The target is a helix-turn-helix transcriptional regulator from Mycobacteriales. Its site is an arginine-rich surface with an exposed tryptophan, formed by helices and an adjoining stretch of strand and loop.

Target sequence: MAVTLANPDALLLSHEVAEIRRMTDNALRQERWRGTGPRFIRDGRRRVLYRAGDVSAWLESRTVTPGSATPQRG

The starting design is a 93-residue minibinder: SKKADREMNRLINKTERELKRIAKKYGKSKKGKKKVRRVIRNFIRELIKLGPRISPMGFRIGIDLAYEAYDRYLGEPDPELDALTEAAIKAYQ

The two are predicted to dock like this:
């Protein structure tokens, strides 16, 4: 079953986010530890949830335009 | 300590490899779930042993693995494993 970021209000499990981002589950856990990844929701002490919109926003903030001084369509 | 945290990370990776192997071979059958529970139980016991030497955040990452494994490989929390995980948290404090 494919999981997407299309609905910004969708709540995603950690392993689903890792799959979308093409990374290991543990790498995503390390991001949480370091404070370098997307915002997340801790539901009590049991599980971590990600709001799809927060994952998308984080990806946008890290998106690099090739040539930085040149418009992408240029 | 950094050494203990690296040891914890290796334990995490080993545990995830074993869980994936069980899932591939047995799926979510009754036998597969029994094997998954044993792997998680052993992981929590090792986490308790490492606890005095690892950072609070390192310990939390280990706890995250346990609950994520419940979601991914068992489909629902297991009351016995939940109790063991809570006991590990209490012991760490």
């Amino acid at each position: 079953m494919a999981v997407t970021l299309a609905n910004p209000d969708a709540l995603l499990l950690s392993h689903e986010v890792a799959e979308i981002r093409r990374m290991t589950d543990n790498a995503l856990r390390q991001e949480r530890w370091r404070g370098t990844g997307p915002r997340f929701i801790r539901d009590g002490r049991r599980r971590v949830l990600y709001r799809a919109g927060d994952v998308s926003a984080w990806l946008e903030s890290r998106t690099v335009t090739p040539g930085s001084a040149t418009p992408q369509r240029g | 300590s950094k050494k203990a945290d690296r040891e914890m990370n290796r334990l995490i990776n080993k545990t995830e490899r074993e869980l994936k192997r069980i899932a591939k071979k047995y799926g979510k059958s009754k036998k597969g779930k029994k094997k998954v529970r044993r792997v998680i139980r052993n992981f929590i016991r090792e986490l308790i042993k490492l606890g005095p030497r690892i950072s609070p955040m390192g310990f939390r990452i280990g706890i995250d693995l346990a609950y994520e494994a419940y979601d991914r490989y068992l489909g629902e929390p297991d009351p016995e494993l939940d109790a063991l995980t809570e006991a590990a948290i209490k012991a760490y404090q």

Binder helices 1 and 3 face target residues including Arg29, Arg32 and Trp33, while helices 3 and 4 reach target Arg45 and Arg46. Nothing here comes from experiment; every structure and outcome is computed. Each variant makes one replacement in the binder and is compared with the best design so far.

R60N, in helix 3, is predicted to be beneficial. Binder Arg60 lies against target Arg42, placing like charges together. Asn60 instead rests on target Trp33 and hydrogen-bonds to Arg45, while binder Asp64 gains a hydrogen bond to that tryptophan. Relief of repulsion probably helps, and the replacement is carried forward.

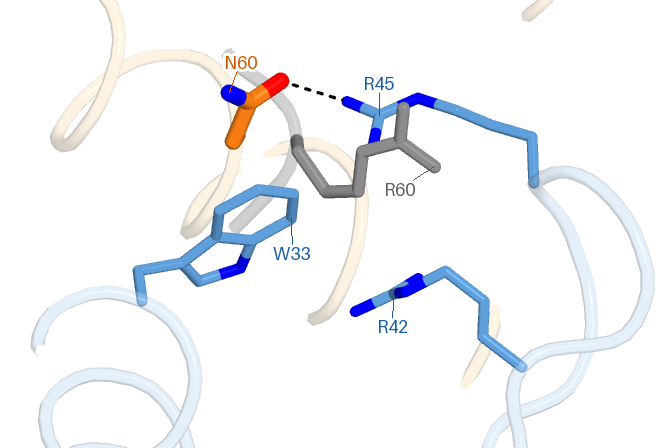
R60N beside target Trp33, Arg42 and Arg45, with the old side chain gray, the new one orange and target residues blue. The close-ups each come from a single predicted structure, whose polar contacts are dashed; the text goes by what most predictions agree on, which may be fewer bonds.

E16Q, in helix 1, is strongly disfavored by the calculation. Binder Glu16 forms a salt bridge with target Arg29, although it also sits near the like-charged Asp25. With glutamine, no reliable binding arrangement emerges, suggesting that the attraction is worth more than the repulsion costs.

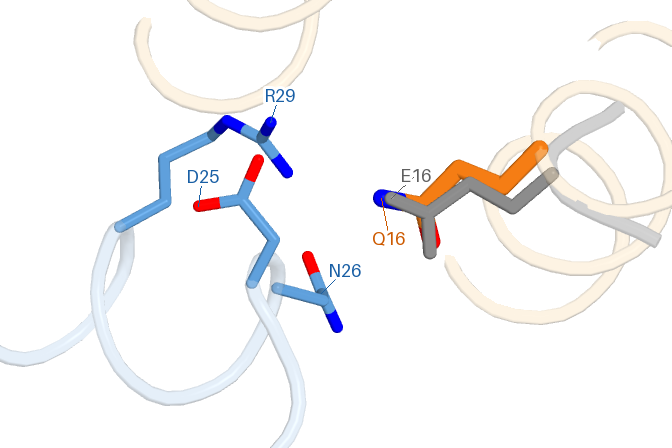
E16Q with target Asp25, Asn26 and Arg29.

E68Y, in helix 3, makes the design far less likely to bind, by the model. Binder Glu68 hydrogen-bonds to target Ser14 and pairs with Arg29 and Arg32. Tyrosine is bulkier and cannot balance their charge, and the variant cannot be placed with confidence.

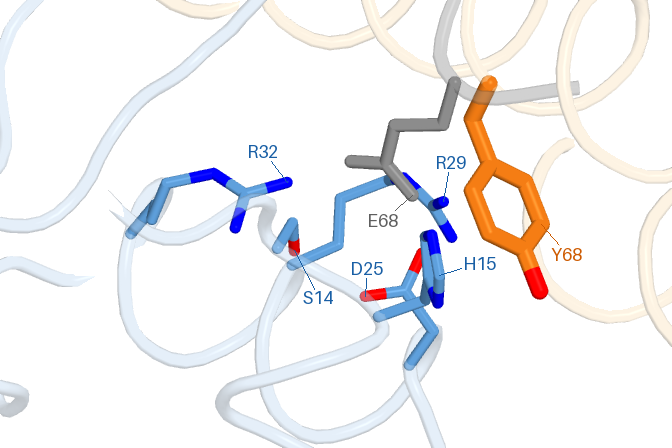
E68Y among target Ser14, His15, Asp25, Arg29 and Arg32.

I61D, also in helix 3, is far inferior by the score. Binder Ile61 nestles against target Arg29, Gln30 and Trp33, whereas the aspartate variant has no dependable pose. Even beside an arginine, this spot seems to need a nonpolar group, as burying a carboxylate means stripping away its water.

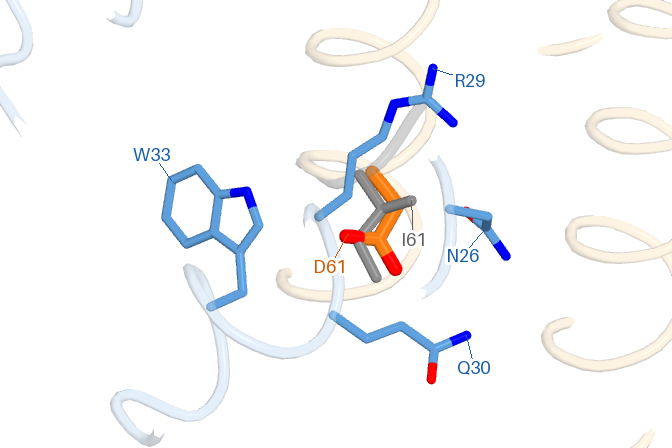
I61D, overlaid on the earlier design's pose, with target Asn26, Arg29, Gln30 and Trp33.

D71Q, further along helix 3, is predicted to be neutral. The salt bridge from binder Asp71 to target Arg47 gives way to a hydrogen bond with the backbone of target Arg46. The charge appears dispensable here, but without a gain the design keeps Asp71.

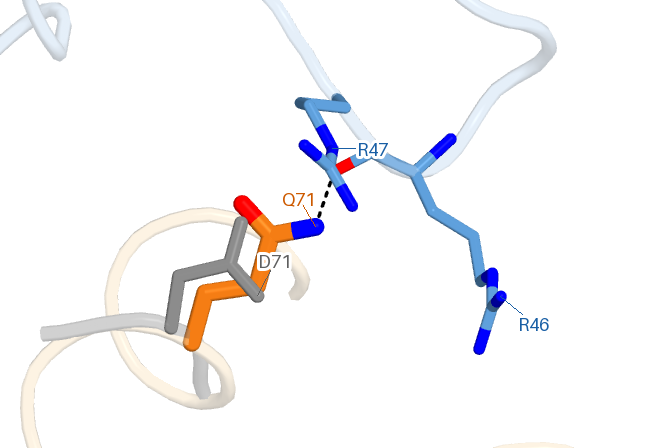
D71Q near target Arg46 and Arg47.

The calculation strongly disfavors E68L. Leucine suits a helix, but it offers neither the glutamate's hydrogen bond to target Ser14 nor its salt bridges to Arg29 and Arg32. The model finds no convincing complex.

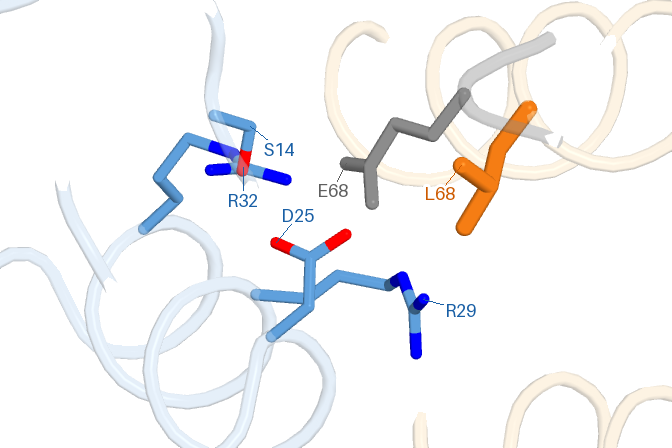
E68L with target Ser14, Asp25, Arg29 and Arg32.

N60Y leaves the design about as likely to bind, by the model. Like asparagine, tyrosine leans on target Trp33, but it gives up the hydrogen bond to target Arg45, which now pairs with binder Glu86. Asn60 stays. The tie suggests that the earlier gain owes more to removing arginine than to that particular hydrogen bond.

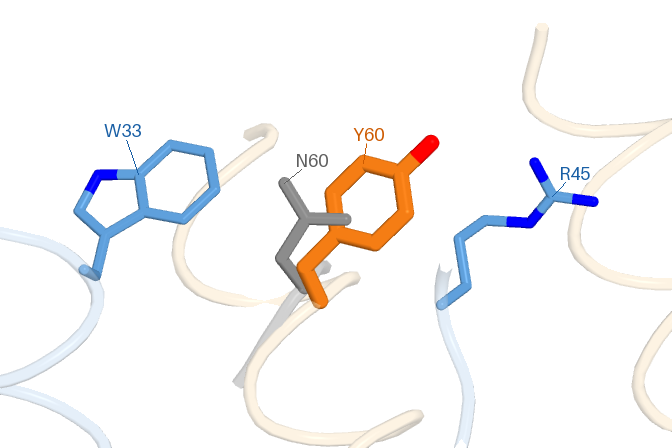
N60Y next to target Trp33 and Arg45.

E16D is favored by the calculation and joins the best design so far. The shorter acid keeps the salt bridge to target Arg29 and, in this structure, avoids Asp25. Binder Asn9, Asn13 and Tyr67 gain hydrogen bonds to target Gln30, Asn26 and Arg46, respectively, though several contacts with target Arg45 lapse. Helix 1 may sit better with the charge on a shorter arm.

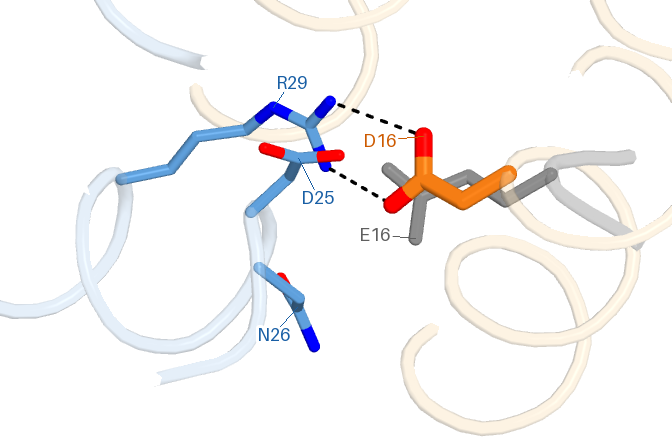
E16D with target Asp25, Asn26 and Arg29.

I61V is neither superior nor inferior by the score. Valine covers target Arg29 and Trp33 much as isoleucine does, which fits a need for nonpolar character with some latitude in size. Ile61 is retained.

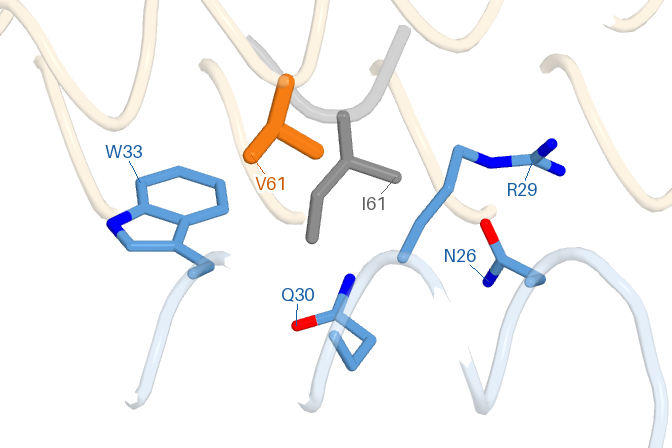
I61V with target Asn26, Arg29, Gln30 and Trp33.

Y67L, in helix 3, is predicted to be deleterious. Binder Tyr67 both lies along target Arg46 and hydrogen-bonds to it, while leucine keeps only the packing. The hydroxyl or the aromatic ring, a good partner for arginine's flat charged group, may be what is missed.

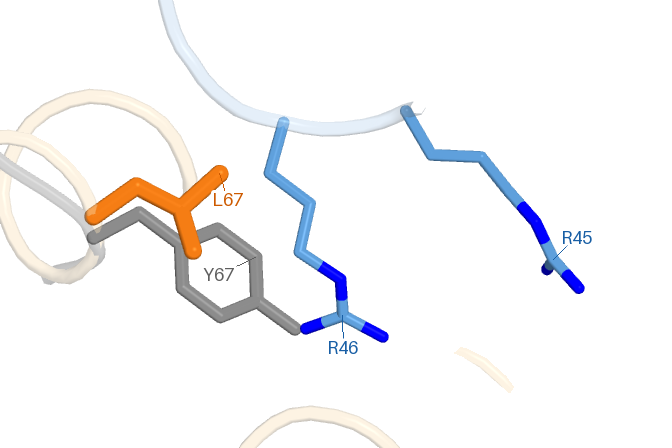
Y67L beside target Arg45 and Arg46.

Y70I, in helix 3, is superior by the score and is carried forward. Binder Tyr70 has no lasting contact with the target, and isoleucine only grazes target Arg46. Around it, binder Asp71 switches from target Arg47 to Arg46, and binder Asn60 and Tyr67 regain contact with target Arg45, although the tyrosine loses its hydrogen bond. The benefit may be indirect; the new side chain's own contact does not explain it.

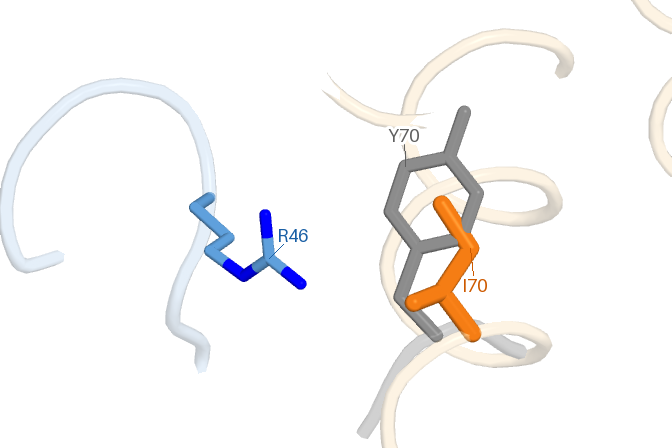
Y70I near target Arg46.

For K20N, in helix 1, the predicted effect is neutral. Binder Lys20 forms a salt bridge with target Asp25, while asparagine makes no persistent contact. This pair at the rim seems to add little, perhaps because water competes for it. The design keeps Lys20.

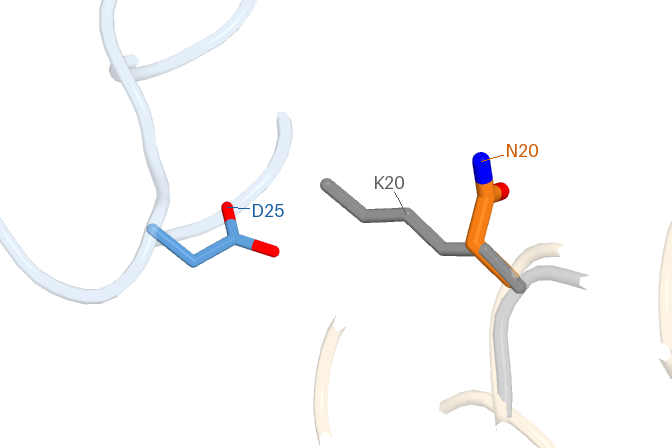
K20N near target Asp25.

With E68M, the design is much less likely to bind, by the model. Methionine only brushes target Asp25 and Arg29, and the salt bridges to Arg29 and Arg32 vanish. The binder shifts, bringing its Met8 and Ile12 onto target Trp33. Even a flexible side chain of similar length apparently cannot stand in for the charge.

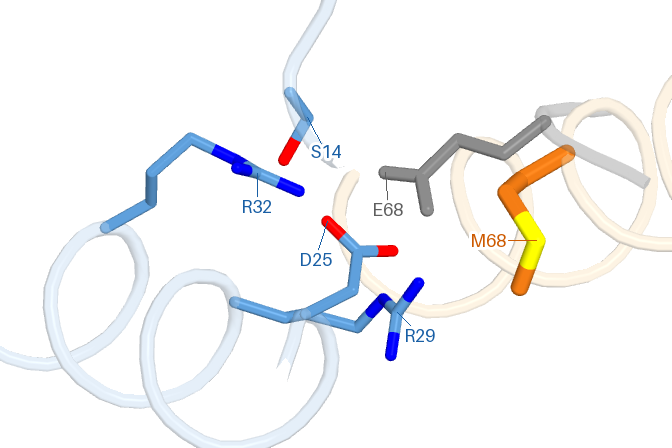
E68M with target Ser14, Asp25, Arg29 and Arg32.

D64L, in helix 3, is predicted to be highly deleterious. Binder Asp64 pairs with target Arg32, Arg42 and Arg45, hydrogen-bonds to Trp33 and lies against Arg29. Leucine retains only the contact with Arg29, and binder Met57, Asn60 and Ile61 lose contacts too. The carboxylate seems to hold this cluster of arginines against the helix.

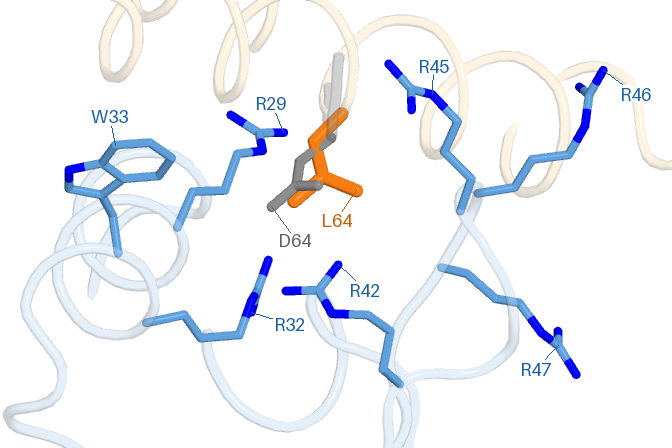
D64L amid target Arg29, Arg32, Trp33, Arg42, Arg45, Arg46 and Arg47.

L65K, at the next position, is heavily disfavored by the calculation. Binder Leu65 rests against target Arg29, and with lysine the placement of the binder becomes uncertain. The likely cause is a positive charge where nonpolar packing used to be, right beside an arginine.

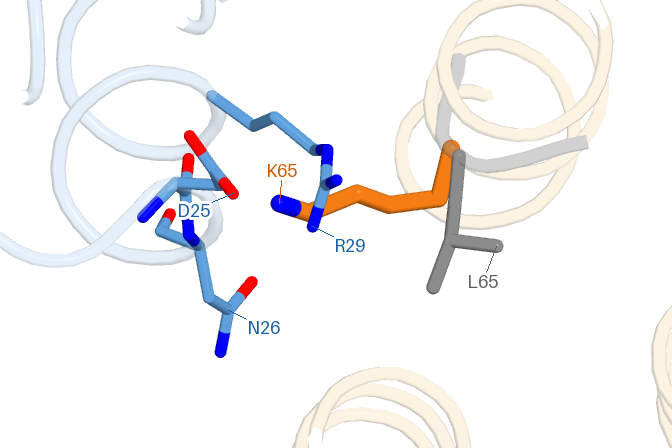
L65K, overlaid on the earlier design's pose, with target Asp25, Asn26 and Arg29.

D82P, in helix 4, is inferior by the score. The salt bridge from binder Asp82 to target Arg46 disappears, and binder Asp71 moves from that arginine back to Arg47. Proline can also disturb a helix, so the lost charge may not be the whole reason.

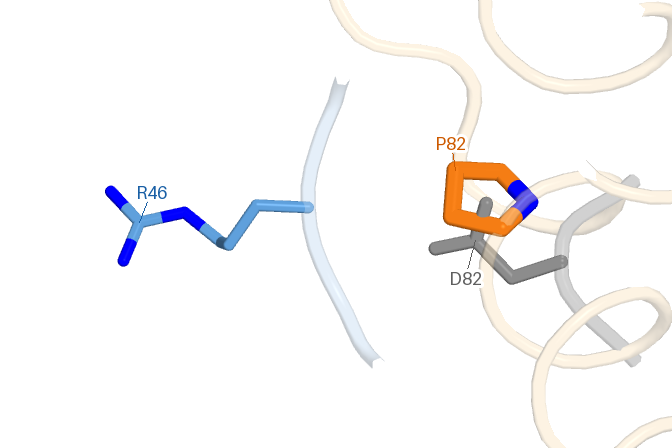
D82P near target Arg46.

E68L, now made in the design carrying Asp16 and Ile70, is predicted to be severely deleterious. Without the glutamate that bridges target Arg29 and Arg32, there is again no trustworthy pose. The improvements elsewhere do not appear to compensate.

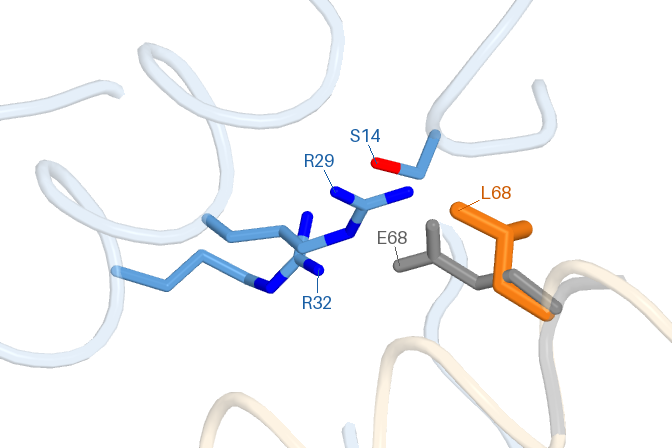
E68L, overlaid on the earlier design's pose, with target Ser14, Arg29 and Arg32.

The best design overall combines E16D, R60N and Y70I. It is far superior to the start by the score, and its interface is predicted with confidence. In this structure binder Asp16 again lies near target Asp25, so escaping that repulsion is a doubtful explanation for its benefit.

Final sequence: SKKADREMNRLINKTDRELKRIAKKYGKSKKGKKKVRRVIRNFIRELIKLGPRISPMGFNIGIDLAYEAIDRYLGEPDPELDALTEAAIKAYQ

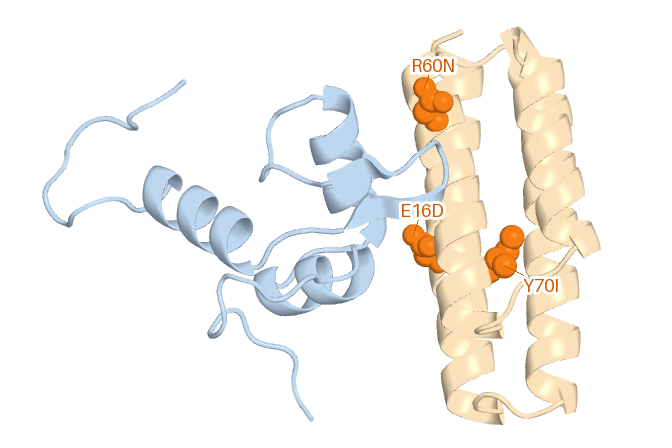
The whole final complex, with the target pale blue, the binder pale orange and side chains that differ from the start as orange spheres.

The predictions favor a binder that meets this target's arginines with well-placed acids. Binder Asp64 faces target Arg32, Arg42 and Arg45, binder Glu68 spans target Arg29 and Arg32, and binder position 16 pairs with target Arg29, preferably through aspartate. Nonpolar side chains complete the core: isoleucine or valine at binder position 61 against target Trp33, and leucine at 65 against target Arg29. Near target Arg46, the model prefers binder Tyr67 to leucine, Ile70 to tyrosine and Asp82 to proline.

Binder positions 20 and 71 tolerate the uncharged polar residues tried, and position 60 accepts asparagine or tyrosine. The predictions argue against removing the negative charge at binder positions 16, 64 or 68, burying an acid at 61, or placing a positive charge at 60 or 65.